Design review: an antibody Fv against ribosomal protein L29

The target is 50S ribosomal protein L29 from the Microgenomates group, a component of the large ribosomal subunit. Its site is a helical surface with a hydrophobic patch beside a stretch rich in lysine and arginine.

Target sequence: MATSKTKSNTSANITELNKELTKINQELQATRLDIKAGVQSNTNAHKPLKRKKAQLIYQIHQLTKQTKK

Starting Fv: VH: QVQLVQSGAEVKKPGASVKVSCKASGYTFTDDFMHWVRQAPGQGLEWMGTIWPLLGLTNYAQKFQGRVSMTRDTSTSTVYMELSSLRYEDTAVYYCARQELSDYLSSSGRPRYGEMYWGQGTLVTVSS VL: QSVLTQPASVSGSPGQSITISCTGTSSNIGDGESVSWYQQHPGKAPKLMIYEDSNRASGVSSRFSGSKSGNTASLTISGLQAEDEADYYCFSHELFDDAVFGGGTKLTVL

Structure prediction before any mutation:
């Protein structure tokens, strides 16, 4: 398997994870506003999003370290 | 050795904007997070927001949403914080603070943090 | 406008131990967020003392220790010394998310 294909896949993965991170961050922000306004009755609705956001950030961080090796 | 060197003191009038810079060295600029924290005279520390230089992504404290903009220049390893529509109560020392991320996850699978390193602070005075 | 509650002041005599509390909510400290502690002397930038609830920062005396239980984090300073007289802040955050400082505690060494 070619080195350039592996590096290209890593960059595409970071780009896709960044898109997902942006979407989750927007959803988290909207969910927190809904909780504050009383529209969302589950006051813990934001916690799964918060954890998914943290996981995405960790994944991007790890991929970045791989490309620097 | 990690260094965060901030721009010099500023005096601004109400309604103006200020842009504080924070130049980083001694680590890989894009790996870690940068917080901005301010402290008004005689008051406590107040978190303003965080930027991730790798992606240019920002997360602002609700209090400052709409008035704060955090940016970075990866070619100079510098982050910027711009605060607009200045008021007298914005008089404060503004700090950048690098948040290190650990390579380890917690037992619950959450990312863990390393140490935090602070810039020297930038006094912004808002007076007429 | 802090959501983390610290006592406004604490005091102790040289050689004694003191503990500074930091109480948050089930959405921050009680949700397992990382807690760090900062010492600040007048006119100086904050100095990291404890991170990730209980880890001492590089160069920090073993007299400083941190713990967390439920919604409350604690900083304990044993063998109190004059130079420990400072303001102390707790900080709660999750990776790239909203964060909050405590209101600060002024430690006086009598």
């Amino acid at each position: 398997m070619a080195t350039s294909k592996t590096k290209s896949n890593t960059s595409a993965n970071i780009t896709e994870l960044n898109k997902e991170l942006t979407k989750i961050n927007q959803e988290l922000q909207a969910t927190r506003l809904d909780i504050k306004a009383g529209v969302q009755s589950n006051t813990n609705a934001h916690k799964p999003l918060k954890r998914k956001k943290a996981q995405l950030i960790y994944q991007i961080h790890q991929l970045t370290k791989q490309t620097k090796k | 050795q990690v260094q965060l060197v901030q721009s010099g003191a500023e005096v601004k009038k109400p309604g103006a904007s200020v842009k504080v810079s924070c130049k980083a060295s001694g680590y890989t600029f894009t790996d870690d997070f940068m917080h901005w924290v301010r402290q008004a005279p005689g008051q406590g520390l107040e978190w303003m927001g965080t930027i991730w230089p790798l992606l240019g992504l920002t997360n602002y404290a609700q209090k400052f949403q709409g008035r704060v903009s955090m940016t970075r220049d990866t070619s100079t390893s510098t982050v910027y914080m711009e605060l607009s529509s200045l008021r007298y109560e914005d008089t404060a020392v503004y700090y950048c603070a690098r948040q290190e991320l650990s390579d380890y996850l917690s037992s619950s699978g959450r990312p863990r943090y390393g140490e935090m390193y602070w810039g020297q602070g930038t006094l912004v005075t808002v007076s007429s | 406008q802090s959501v983390l509650t610290q006592p406004a002041s604490v005091s102790g005599s040289p050689g004694q131990s003191i503990t500074i509390s930091c109480t948050g909510t089930s959405s921050n400290i009680g949700d397992g967020e990382s807690v760090s502690w900062y010492q600040q002397h007048p006119g100086k930038a904050p100095k990291l003392m404890i991170y990730e609830d209980s880890n001492r920062a590089s160069g920090v005396s073993s007299r400083f220790s941190g713990s967390k239980s439920g919604n409350t984090a604690s900083l304990t300073i044993s063998g109190l010394q004059a130079e420990d007289e400072a303001d102390y802040y707790c900080f709660s955050h999750e990776l790239f998310d909203d964060a909050v400082f405590g209101g600060g505690t002024k430690l006086t060494v009598l």

Binder residues carry VH or VL and are numbered sequentially along each chain, not by an antibody scheme; unprefixed residues belong to the target. All structures and binding effects here are model predictions, and experiments might show otherwise. Each candidate is built on and compared with the reference, the best design so far, which is initially the starting Fv.

Candidate 1. VL Leu95 to Glu and VL Asp97 to Ser replace a leucine resting on Ile57 and an aspartate salt-bridged to Arg32 and Lys53. The thing to know about this pair is that it weakens the predicted interaction. No reliable pose emerges. Losing hydrophobic packing and charge pairing together is a plausible cause.

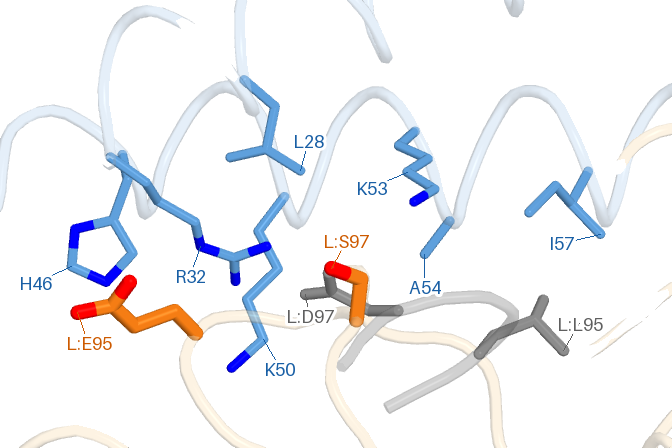
VL Leu95 to Glu and VL Asp97 to Ser on the earlier pose near Arg32, Lys53 and Ile57, with old side chains gray, new ones orange and target residues blue. Here and below, any dashes link polar atoms that lie close in one sampled model; the discussion ignores those that don't recur across predictions.

Candidate 2. The changes are VH Leu57 to Val, VH Thr58 to Glu and VH Pro111 to Asp. The leucine contacts Leu21, the threonine has no steady partner, and the proline lies against Ala54 and Tyr58. The model expects binding to fall. Placement is again uncertain, perhaps because a charge now faces a largely nonpolar spot and the valine has less reach.

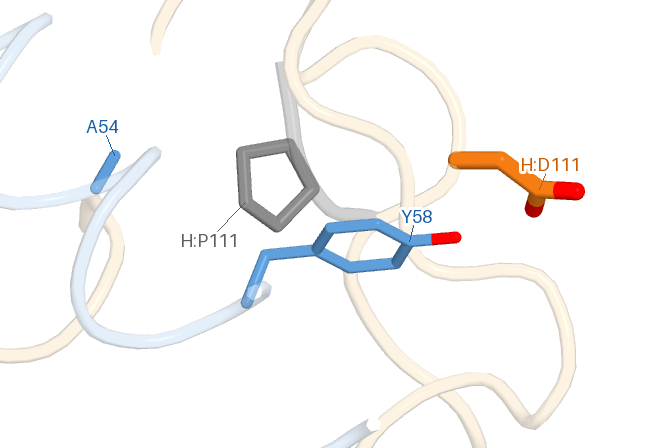
VH Pro111 to Asp, overlaid on the earlier pose beside Ala54 and Tyr58.

Candidate 3. VH Asp31 to Lys, VH Trp52 to Val and VH Pro111 to Leu alter an aspartate bonded to His61 and Lys68, a tryptophan on Ile57 and Ile60, and the proline on Ala54 and Tyr58. Predicted affinity goes up, and this becomes the reference. VH Lys31 leans on His61, VH Val52 has no steady contact, and VH Leu111 covers Ala54 and Ile57. VH Asn59 also gains a hydrogen bond to Asn25. The leucine's nonpolar fit may help, but no change is tested alone.

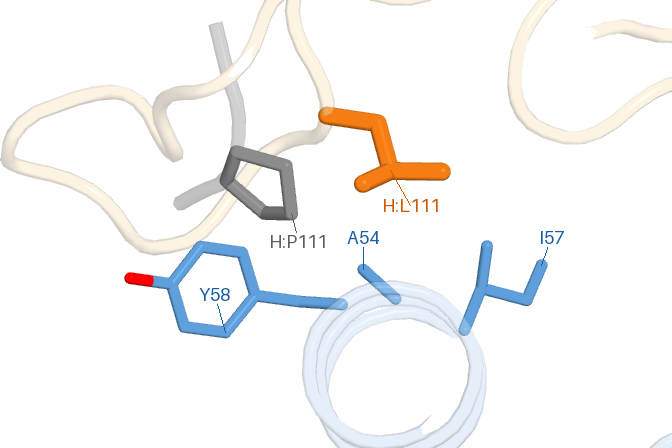
VH Pro111 to Leu with Ala54, Ile57 and Tyr58.

Candidate 4. VH Leu55 to Gly, VH Leu57 to Met and VH Leu111 to Ala replace leucines that touch, respectively, Asn18 and Ile60, Leu21 and Asn25, and Ala54 and Ile57. Our model suggests that this severely hinders recognition. It finds no dependable pose, probably because so much hydrophobic surface disappears at once.

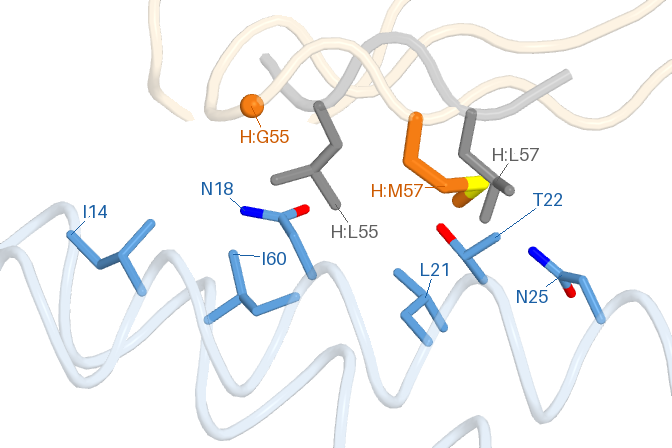
VH Leu55 to Gly and VH Leu57 to Met near Asn18, Leu21, Asn25 and Ile60.

Candidate 5. VH Val52 to Trp and VH Ser102 to Leu enlarge two residues without steady target contacts. The pair strengthens the predicted interaction and becomes the reference. The restored tryptophan spans Leu21, Ile57 and Ile60, while VH Leu102 only grazes His61. VH Asn59 adds a hydrogen bond to Lys53. A broad ring over three aliphatic side chains is the likelier explanation, which suggests that candidate 3 gained despite losing it.

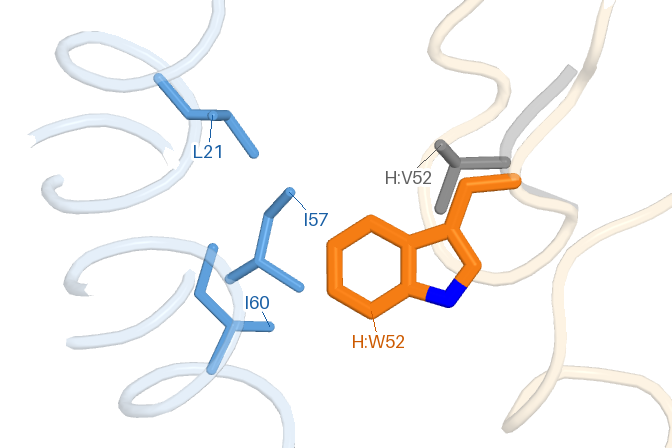
VH Val52 to Trp with Leu21, Ile57 and Ile60.

Candidate 6. The changes are VH Leu57 to Phe, VH Tyr104 to Glu and VL Asp31 to Gln. The leucine sits on Leu21 and Asn25, the tyrosine brushes Tyr58, and the aspartate pairs with Lys47 and Lys50. The model expects binding to fall sharply. Both new VH residues keep the old partners, but VL Gln31 merely rests on Lys47, and VH Asn59 loses both hydrogen bonds. Giving up two salt bridges probably contributes.

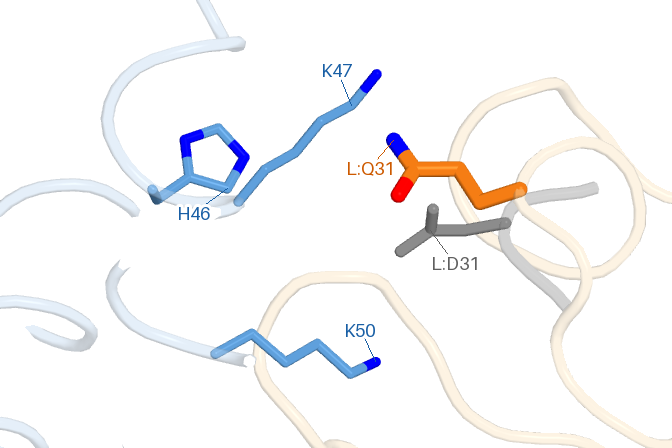
VL Asp31 to Gln with His46, Lys47 and Lys50.

Candidate 7. VH Gly109 to Pro and VL Asp31 to Glu involve a glycine skimming Arg51 and Ala54 and the aspartate bridging Lys47 and Lys50. Predicted affinity goes down steeply. VL Glu31 keeps only the Lys50 salt bridge, VH Pro109 skims Arg51 and Gln55, and VH packing on Ile60 and Thr64 thins. The longer acid may fit the two lysines poorly, or proline may strain CDR-H3.

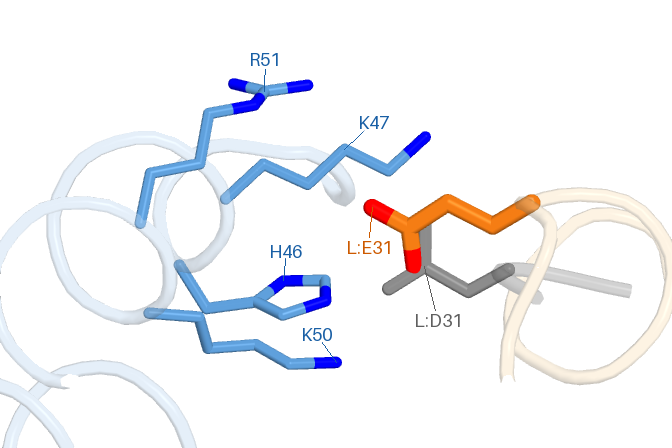
VL Asp31 to Glu with Lys47, Lys50 and Arg51.

Candidate 8. The changes are VH Leu54 to Tyr, VL Ser27 to Asn and VL Asp98 to Thr. The leucine contacts Thr64, the serine grazes Arg32 and Lys50, and the aspartate pairs with Arg32. Our model suggests that the set hinders recognition. VH Tyr54 lies on Ile60 and hydrogen-bonds to Asn18, but VL Asn27 has no steady partner and VL Thr98 hardly reaches Arg32. The lost salt bridge and the loss of both VH Asn59 bonds may outweigh the tyrosine's contacts.

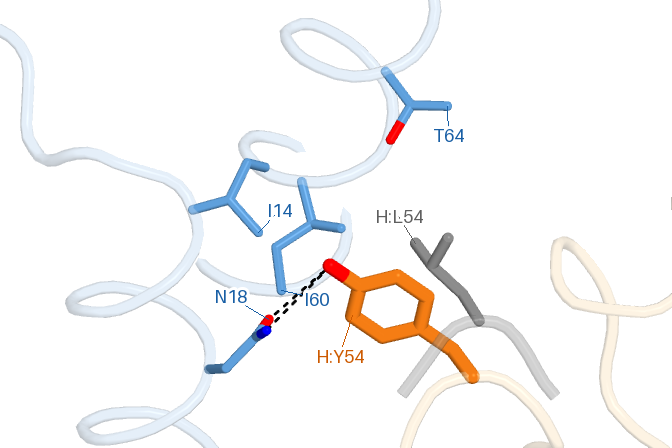
VH Leu54 to Tyr with Asn18, Ile60 and Thr64.

Candidate 9. VH Leu54 to Gly, VH Leu101 to Ile and VL Ser27 to Tyr replace leucines on Thr64 and His61 and the serine near Arg32 and Lys50. The predicted interaction weakens greatly. VH Ile101 keeps His61 and VL Tyr27 finds His46, but VH Gly54 has no steady contact and VH Asn59 loses its bonds. Uncovering the edge of the hydrophobic patch is one possible cause.

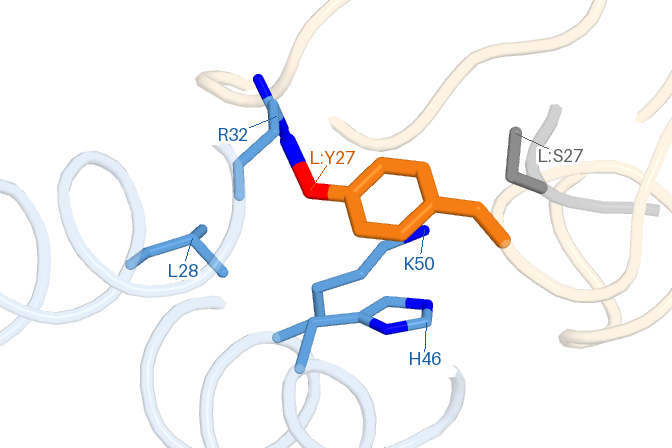
VL Ser27 to Tyr with Arg32, His46 and Lys50.

Candidate 10. The changes are VH Arg110 to Lys, VL Ser27 to Thr and VL Asp97 to Tyr. The arginine lies near the like charges of Lys50 and Arg51, the serine grazes Arg32 and Lys50, and the aspartate touches Leu28 and pairs with Arg32. The model expects a large fall in binding. The pose shifts, VL Tyr97 has no steady contact, VL Thr27 makes only glancing ones, and VH Lys110 still faces Lys50. Together with candidate 1, this suggests that the acid helps anchor VL.

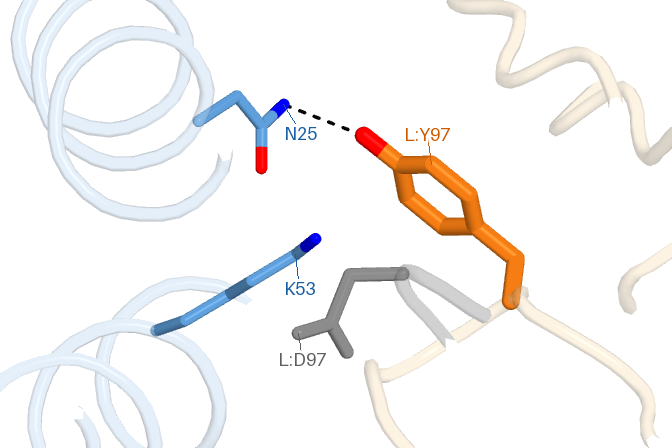
VL Asp97 to Tyr near Asn25 and Lys53, with the old binder overlaid on the new pose.

Candidate 11. VH Phe33 to Ser and VH Leu55 to Val shrink a ring resting on Ile57 and a leucine touching Asn18 and Ile60. Predicted affinity goes down substantially. VH Ser33 makes no steady contact, and VH Val55 keeps only Asn18. Removing the ring from Ile57, central to the hydrophobic patch, is probably the greater cost.

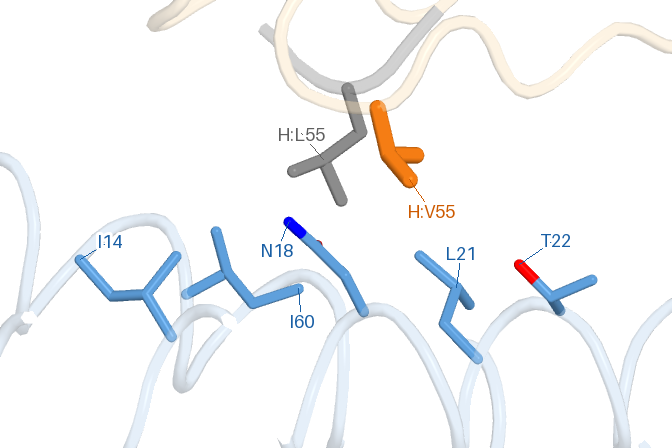
VH Leu55 to Val with Asn18, Leu21 and Ile60.

Candidate 12. The changes are VH Asp103 to Asn, VH Arg110 to Asp and VL Glu94 to Trp. The aspartate bonds to His61, Gln62 and Lys65, the arginine rests on Arg51, and the glutamate pairs with Lys50 and Arg51. Our model suggests that recognition suffers. VH Asn103 keeps only Gln62, VH Asp110 finds no steady partner, and VL Trp94 lies across Leu28, Lys50 and Lys53. New packing and relief of charge repulsion apparently cannot repay the lost salt bridges.

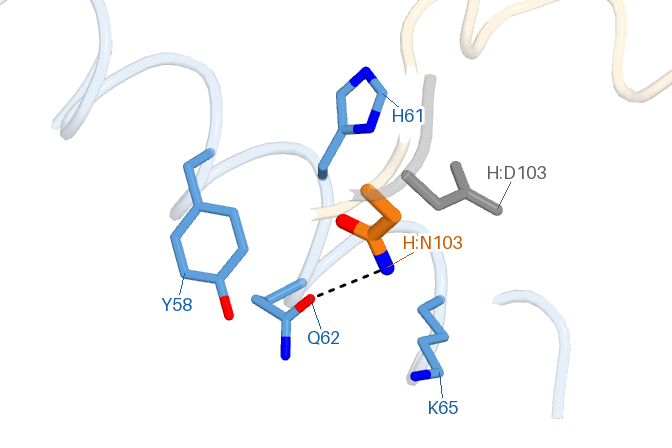
VH Asp103 to Asn with His61, Gln62 and Lys65.

Candidate 13. VH Leu55 to Met, VH Leu57 to Tyr and VL Glu94 to His replace the leucine on Asn18 and Ile60, the leucine on Leu21 and Asn25, and the glutamate paired with Lys50 and Arg51. The predicted interaction is much weaker. VH Met55 trades Ile60 for Ile14, VH Tyr57 leaves Leu21 and bonds to Lys53, and VL His94 only brushes Lys50. The tyrosine may displace VH Asn59, which loses both bonds, and the missing acid probably adds to the cost.

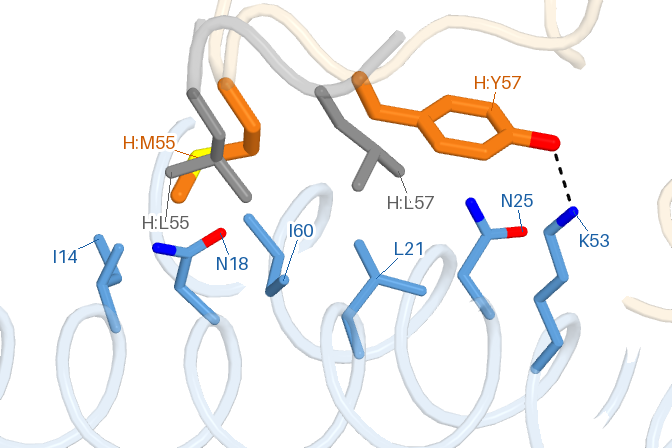
VH Leu55 to Met and VH Leu57 to Tyr with Ile14, Asn18, Leu21, Asn25 and Lys53.

Candidate 14. VH Gly109 to Gln and VL Leu95 to Tyr alter the glycine near Arg51 and Ala54 and a leucine now nestled among Lys50, Lys53 and Ala54, its backbone bonded to Lys53. The model expects binding to fall. VH Gln109 gains packing on Arg51 and a hydrogen bond to Gln55, while VL Tyr95 moves to His46. The ring may be too large for the leucine's niche.

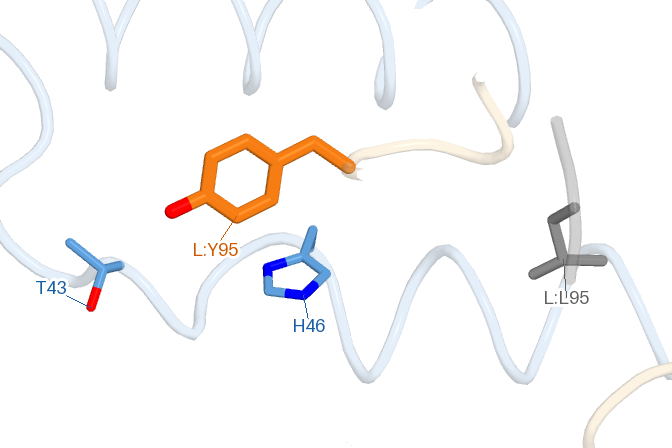
VL Leu95 to Tyr near Thr43 and His46, with the old binder overlaid on the new pose.

Candidate 15. VH Leu55 to Ile and VH Leu105 to Met replace leucines touching Asn18 and Ile60, and Tyr58, respectively. Predicted affinity stays about the same, so the reference stands. VH Ile55 contacts Asn18 and Leu21, and VH Met105 covers Tyr58 and Ala54. Both positions seem to accept these similarly sized nonpolar side chains.

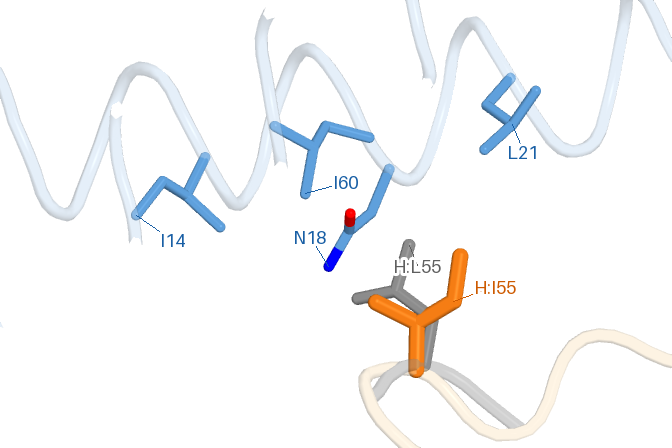
VH Leu55 to Ile with Asn18, Leu21 and Ile60.

Candidate 16. The changes are VH Leu55 to Val, VH Tyr113 to Phe and VL Glu33 to Asp. The leucine touches Asn18 and Ile60, the tyrosine has no steady contact, and the glutamate pairs with Lys50. Our model suggests that the set enhances recognition, and it becomes the reference. VH Val55 keeps Asn18, VH Phe113 stays off the target, and VL Asp33 retains the salt bridge. These contacts do not explain the gain. The valine is evidently tolerated here, which points to VH Phe33 to Ser as the main liability in candidate 11.

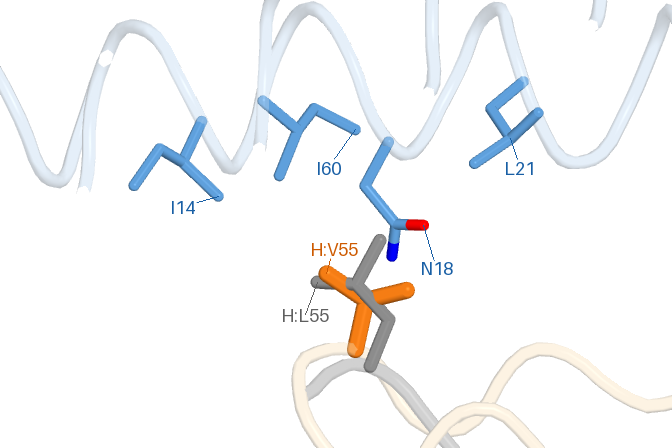
VH Leu55 to Val with Ile14, Asn18, Leu21 and Ile60.

Candidate 16 is the best design overall, with a confidently modelled interface and far better predicted binding than the start. It carries VH Asp31 to Lys, VH Leu55 to Val, VH Ser102 to Leu, VH Pro111 to Leu, VH Tyr113 to Phe and VL Glu33 to Asp.

Final Fv: VH: QVQLVQSGAEVKKPGASVKVSCKASGYTFTKDFMHWVRQAPGQGLEWMGTIWPLVGLTNYAQKFQGRVSMTRDTSTSTVYMELSSLRYEDTAVYYCARQELLDYLSSSGRLRFGEMYWGQGTLVTVSS VL: QSVLTQPASVSGSPGQSITISCTGTSSNIGDGDSVSWYQQHPGKAPKLMIYEDSNRASGVSSRFSGSKSGNTASLTISGLQAEDEADYYCFSHELFDDAVFGGGTKLTVL

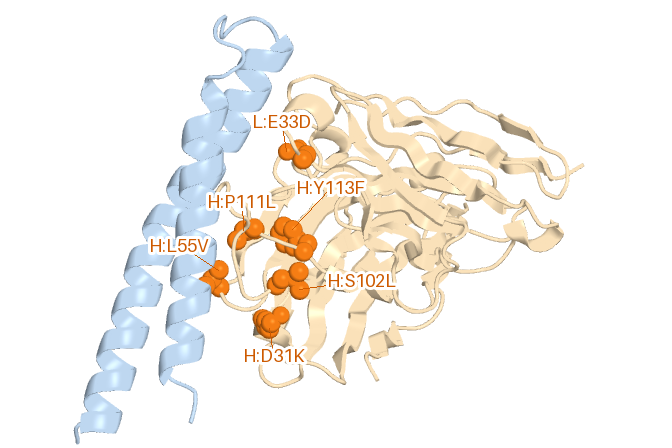
The final complex, with the target pale blue, the binder pale orange and side chains that differ from the start as orange spheres.

The predictions favor hydrophobic cover from VH and acidic partners from VL, though every position was tested only in combination. Around Leu21, Ala54, Ile57 and Ile60, they favor aromatic rings at VH 33 and VH 52 and leucines at VH 54, VH 57 and VH 111. VH 55 tolerates leucine, isoleucine or valine. The hydrogen bonds from VH Asn59 to Asn25 and Lys53 look worth preserving, since one or both vanish in many weaker candidates.

On the basic stretch, the model prefers aspartate at VL 31 for Lys47 and Lys50, acids at VL 33 and VL 94 for Lys50, and aspartates at VL 97 and VL 98 for Arg32. VL Leu95 supplies compact packing among them, and VH Asp103 holds His61, Gln62 and Lys65 at the far end. The predictions argue against neutralizing these acids, stripping side chains from the hydrophobic patch, or putting rings in place of the leucines at VH 57 and VL 95.